Q: The target is a YCII domain-containing protein from Legionella spiritensis, with this sequence: MYLLQVHFHGEESILSSYVVEHTKWVKNAILDKLFILAGQKIEGKGGVILVVDMPESQLNELISQDPFVKKGLASYTSCRFEPALYQDVLLNFISG

The starting binder is an antibody Fv: VH: QVQLLESGAVLARPGTSVKISCKASGFTHTNYDMHWVKQRPGQGLEWIGGNIQRFAAAMYDPKFQGRVTITADTSTSTVFMELSSLRSEDTAVYYCARINRLGQAYWGQGTLVTVSS VL: DIQMTQSPSSLSASVGDRVTITCKASQDILGYVSWYQQKPEKAPKSLIYYANRLADGVPSRFSGSGSGTDYTLTISSLQPEDFATYYCLQNVAVPLTFGGGTKVEIK

Predicted starting complex, target first:
Amino acid sequence: MYLLQVHFHGEESILSSYVVEHTKWVKNAILDKLFILAGQKIEGKGGVILVVDMPESQLNELISQDPFVKKGLASYTSCRFEPALYQDVLLNFISG
Amino acid sequence: QVQLLESGAVLARPGTSVKISCKASGFTHTNYDMHWVKQRPGQGLEWIGGNIQRFAAAMYDPKFQGRVTITADTSTSTVFMELSSLRSEDTAVYYCARINRLGQAYWGQGTLVTVSS
Amino acid sequence: DIQMTQSPSSLSASVGDRVTITCKASQDILGYVSWYQQKPEKAPKSLIYYANRLADGVPSRFSGSGSGTDYTLTISSLQPEDFATYYCLQNVAVPLTFGGGTKVEIK
Repeated sequence: MYLLQVHFHGEESILSSYVVEHTKWVKNAILDKLFILAGQKIEGKGGVILVVDMPESQLNELISQDPFVKKGLASYTSCRFEPALYQDVLLNFISG
Repeated sequence: QVQLLESGAVLARPGTSVKISCKASGFTHTNYDMHWVKQRPGQGLEWIGGNIQRFAAAMYDPKFQGRVTITADTSTSTVFMELSSLRSEDTAVYYCARINRLGQAYWGQGTLVTVSS
Repeated sequence: DIQMTQSPSSLSASVGDRVTITCKASQDILGYVSWYQQKPEKAPKSLIYYANRLADGVPSRFSGSGSGTDYTLTISSLQPEDFATYYCLQNVAVPLTFGGGTKVEIK
């Protein structure tokens, strides 16, 4: 799995103008069962996304389609990890 | 349960400023997703601005930019709105609301601000 | 900015009627619409959020529907207590924008 963290590089007003397109990208990835959840940080800017495991090239392609990334307004850092302990509701996202 | 309590009614003169408060209870996080909404007598609802969680910043409708300041005190779970250079058209009820990302909302009781010459 | 065009601006209906109120957004709002009821001199009350989710304590005669740019609030059987003004709100993008409101009058 991947834990993604988004880092904003633009002014809030400019970023805000792409929020609808960005949200559509997130929702589509959730519908495709590639993203498990996405949320906003309680403190500080930006958010986090929990992503199913995939080849790094596929992850990079998915990230490249984020409207924030296309416009140079955001970048992502990732941590790839092997899930060890989890609730049963997540079984379909972990094995594969 | 979430409750939002606003400060009392204000009578102000044109050209002065007003600062109204909204105290939240039943939350652990009160700085963000807090919004201010204006309603003139007999008119609809108008968004003024809010503390936007995604950007960790206050953002405003351009019509109010430069006259409105939204701040928060996390130690007291209180959000403030200050409106400067008051005009007669600023006479309205001002609601605070917590509106989460899905649109669930909790509303304050409203604060009447009357601007009279 | 996203414009929310709410219609009708007012309507008169009888108790028991089905009432439909619409909001049209100037662009896709991805289901991020909520509906509020406001009675005179009262704060707005949440009815529907995220297009079709019923807020707690709201009677089941209220429902929301729609997608993309077109959203609807429906009251399946109008009751005397439903005399109020109704507003939609989009909360996908800053600035948040309300529809112009719909005043429902009961004959």

Where do they meet?

A: One side of the target site is helical, including E12, V19, V20, H22, T23, K24 and K27. The other includes strand residues F8 and Q40 and the loop from K41 to G46. The antibody's CDR-H2 reaches toward F8 and that loop, while CDR-L1 lies along the helix.

Antibody residues are marked VH or VL and numbered sequentially along each chain; unmarked residues are the target's. All structures and binding effects here come from computation rather than measurement.

Q: With the starting design as the baseline, what does VH M59K do?

A: It is expected to hurt badly. The methionine, in CDR-H2, rests against E12. Lysine might seem a natural partner for a glutamate, but the variant has no reliable pose, so its contacts cannot explain the loss.

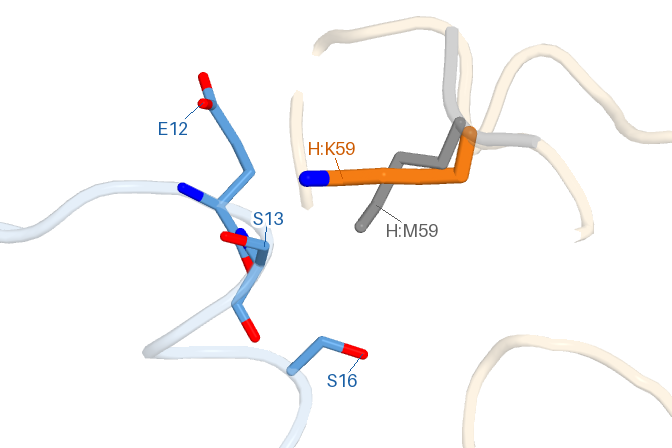
VH M59K is overlaid on the earlier pose near E12, S13 and S16, with the old side chain gray, the new one orange and target residues blue. Throughout, dashed lines are the polar contacts of just the one model drawn; the discussion ignores those that don't recur across predictions.

Q: What about VL L30M?

A: Predicted binding is much weaker. This CDR-L1 leucine nestles against V20, T23 and K24, and its backbone hydrogen-bonds to K27. With methionine, the complex cannot be placed with confidence. Both are hydrophobic, so leucine's branched shape may matter.

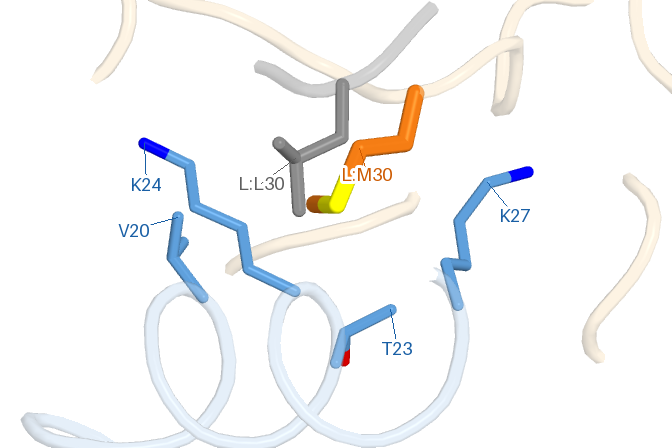
VL L30M is shown with V20, T23, K24 and K27.

Q: And VL L30R?

A: Computed binding goes down sharply, again without a trustworthy pose. Arginine would replace a nonpolar contact with a positive charge near K24 and K27, a plausible extra penalty.

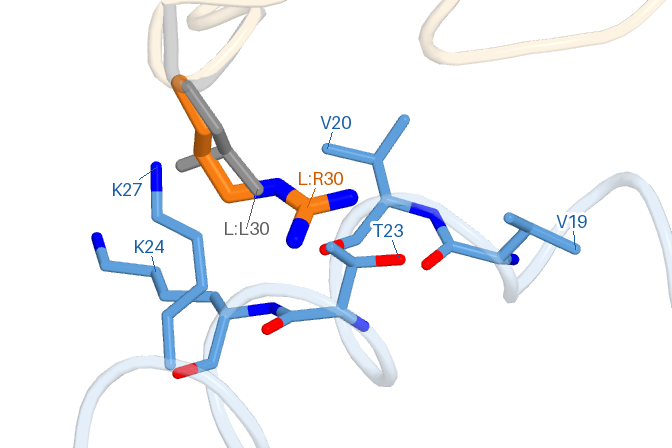
VL L30R is overlaid on the earlier pose beside V19, V20, T23, K24 and K27.

Q: What happens next door, with VL G31D?

A: The modelled interaction gets stronger. Glycine makes no lasting contact with the target, whereas aspartate forms a salt bridge with K27. VH R54 stops resting against Q40, but the new charge pair apparently outweighs that. VL D31 joins the baseline.

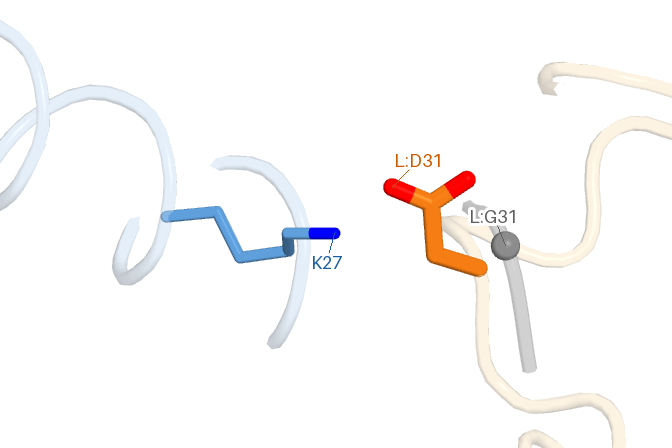
VL G31D is shown with K27.

Q: How does VL L30P fare?

A: It is predicted to diminish binding greatly, and no dependable pose emerges. Proline cannot reproduce leucine's reach along the helix, and its ring may also distort the backbone that bonds to K27.

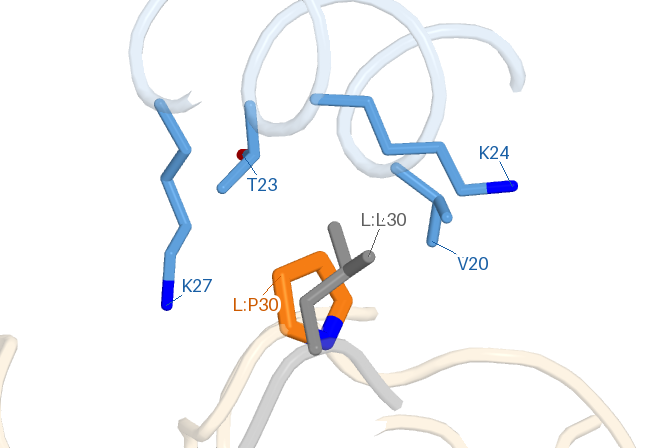
VL L30P appears beside V20, T23, K24 and K27.

Q: What does VL D28E do?

A: Predicted binding is essentially unchanged. The CDR-L1 aspartate only grazes V20, while the longer glutamate lies against K24 and forms a salt bridge with it. Perhaps water exposure and the cost of ordering a flexible side chain cancel the gain. The baseline keeps aspartate.

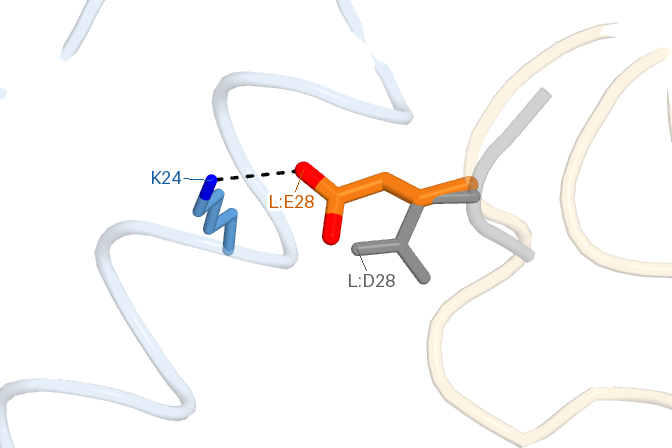
VL D28E is shown with K24.

Q: And VL Y32F?

A: This substitution is expected to help. Either ring sits against T23 from CDR-L1, so the contacts do not explain the difference. Possibly tyrosine's hydroxyl is partly buried without a good partner. VL F32 is carried forward alongside VL D31.

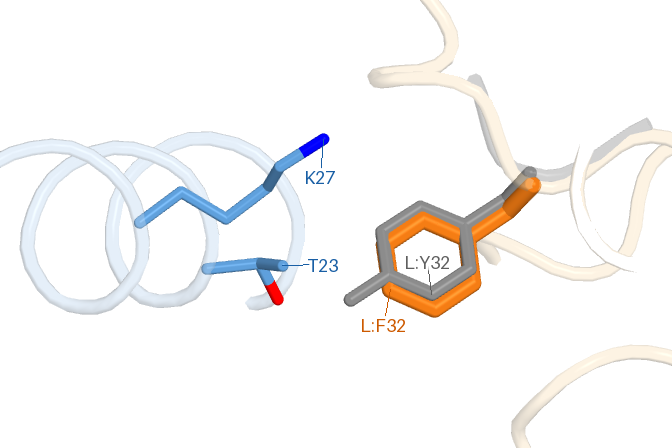
VL Y32F appears with T23 and K27.

Q: What does VL D31Y do to that baseline?

A: The modelled interaction gets much weaker. The salt bridge with K27 disappears, and tyrosine only brushes the lysine. A bulky neutral ring seems a poor replacement for the negative charge.

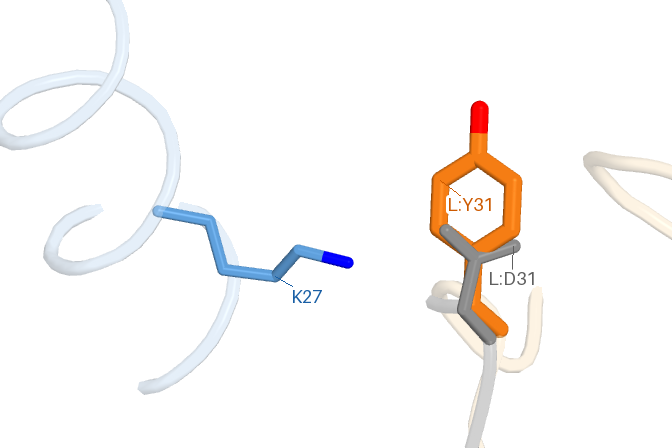
VL D31Y is shown beside K27.

Q: Over in CDR-H2, what about VH R54Y?

A: It is predicted to boost binding. Arginine contacts F8 and makes a backbone-to-backbone hydrogen bond with G46. Tyrosine retains both, adds packing against G46 and F68, and hydrogen-bonds to H22. An uncharged side chain probably suits these aromatic surroundings better. The baseline now holds VH Y54, VL D31 and VL F32.

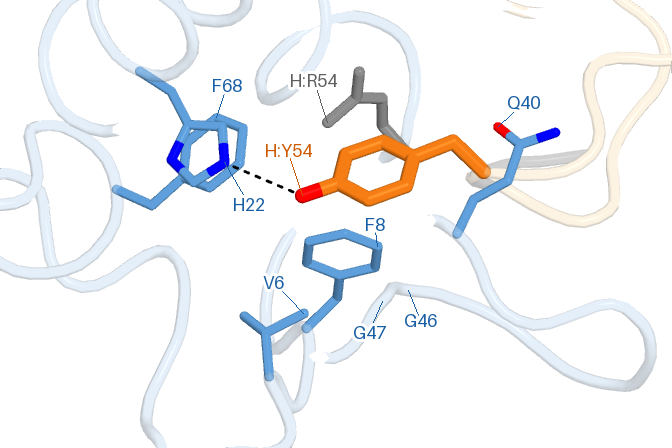
VH R54Y is shown among V6, F8, H22, Q40, G46, G47 and F68.

Q: What is the result of VL L30S?

A: Computed binding drops steeply. Serine keeps the backbone hydrogen bond to K27 but gives up leucine's contacts with V20, T23 and K24. Elsewhere, VH Y54 meets Q40, and VL D28 settles against K24 with a salt bridge. These gains do not compensate, suggesting that the leucine side chain itself is important.

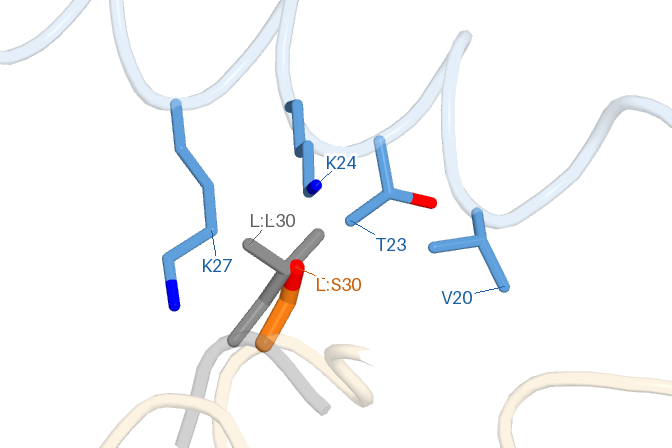
VL L30S appears with V20, T23, K24 and K27.

Q: And VL L30A?

A: Predicted binding is far weaker here too. Alanine loses the same packing as serine and keeps the K27 bond, with the same gains at VH Y54 and VL D28. In addition, VH H29 leaves I42 and VH Y54 leaves F68. Taken together, the substitutions at this position suggest a need for leucine's particular size and shape.

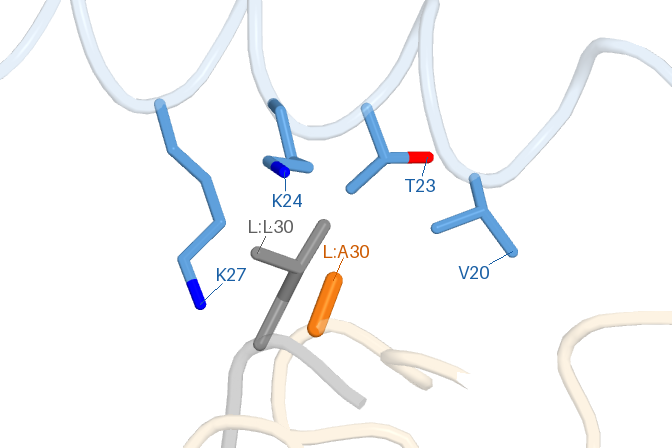
VL L30A is shown beside V20, T23, K24 and K27.

Q: What does VH Y54L change?

A: Computed binding stays about level. Leucine keeps the F8 and G46 contacts, including the backbone bond. It loses F68 and the H22 hydrogen bond, but touches Q40 and bonds to it through the backbone. VH Q53 also loses its hydrogen bond to the I42 backbone. The tie suggests that hydrophobic bulk matters more here than a ring or hydroxyl. Tyrosine stays in the baseline.

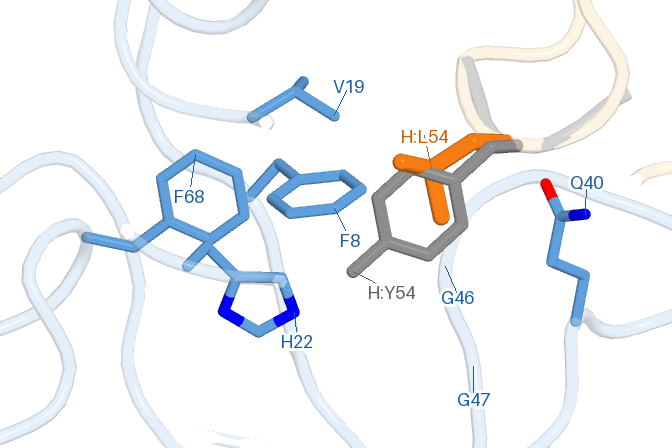
VH Y54L appears among F8, V19, H22, Q40, G46, G47 and F68.

Q: In CDR-L2, how does VL Y50L fare?

A: It is expected to hurt. Tyrosine hydrogen-bonds to K27, whereas leucine has no polar group to offer and makes no consistent target contact. VL L30 also slips off V20, although VH Y54 gains contact with Q40. The missing bond to K27 is a likely cause.

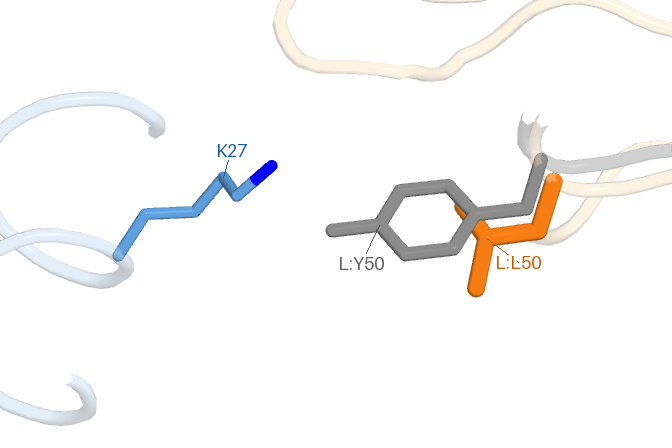
VL Y50L is shown with K27.

Q: And VL Y50R?

A: The modelled interaction gets far weaker. Arginine also loses the K27 bond and finds no stable partner, while VL L30 loses both its V20 contact and its own bond to K27. Repulsion between arginine and lysine could explain why this step costs more than the leucine one.

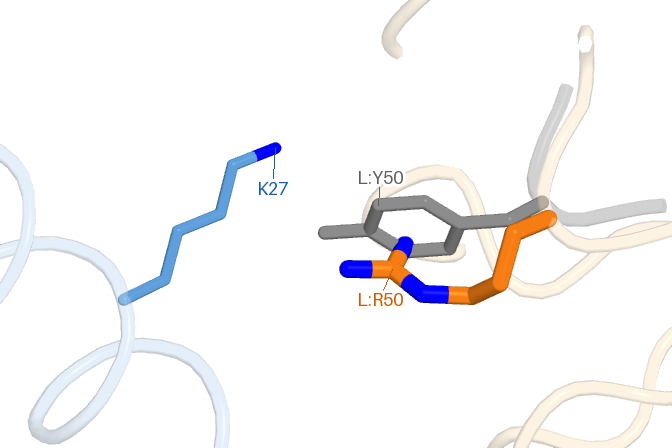
VL Y50R appears beside K27.

Q: What does VL D31Y do now that VH Y54 is present?

A: It is again predicted to diminish binding severely. Tyrosine trades the salt bridge for a glancing contact with K27, and this time VH H29 also loses I42 and VL L30 loses V20. The preference for aspartate holds in both backgrounds.

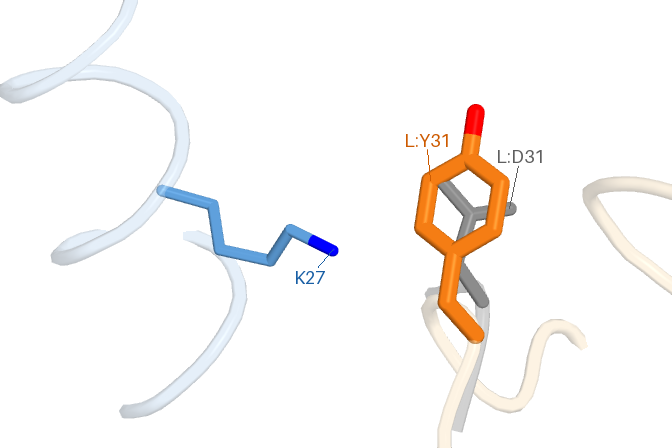
VL D31Y is shown with K27.

Q: Which design comes out best overall?

A: The one combining VH R54Y, VL G31D and VL Y32F. Its predicted binding is much stronger than the starting design's, and its interface is modelled with confidence. Its sequence is: VH: QVQLLESGAVLARPGTSVKISCKASGFTHTNYDMHWVKQRPGQGLEWIGGNIQYFAAAMYDPKFQGRVTITADTSTSTVFMELSSLRSEDTAVYYCARINRLGQAYWGQGTLVTVSS VL: DIQMTQSPSSLSASVGDRVTITCKASQDILDFVSWYQQKPEKAPKSLIYYANRLADGVPSRFSGSGSGTDYTLTISSLQPEDFATYYCLQNVAVPLTFGGGTKVEIK

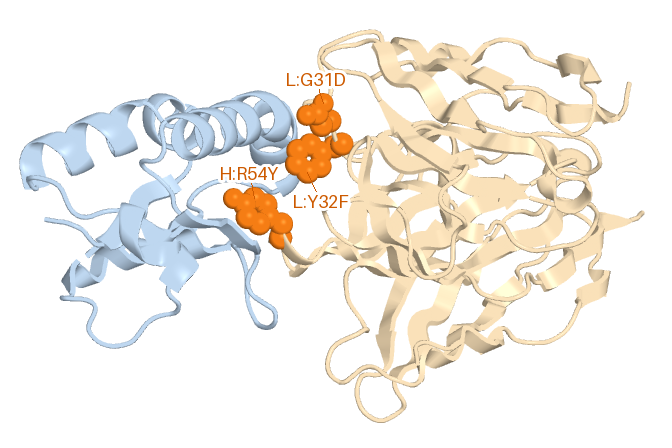
The whole final complex is shown with the target pale blue, the binder pale orange and the side chains that differ from the start as orange spheres.

Q: So what does this target want from a binder?

A: Along the helix, the predictions favor leucine at VL 30 against V20, T23 and K24, and phenylalanine over tyrosine at VL 32. K27 appears to be the key polar anchor, engaged by aspartate at VL 31, tyrosine at VL 50 and the backbone of VL 30. Near F8 and G46, they favor a sizeable uncharged residue at VH 54, with tyrosine and leucine about equal.

VH F55 also spans F8, E12, L15, S16 and V19, and hydrogen bonds link VH D33 to Q40, VH Q53 to I42 and VH R101 to T23, though no step tests these positions.

The predictions argue against shrinking or reshaping VL L30, removing K27's partners, placing positive charge beside it, or putting lysine at VH 59. They show no benefit from lengthening VL D28 to reach K24, so an added salt bridge is not automatically a gain.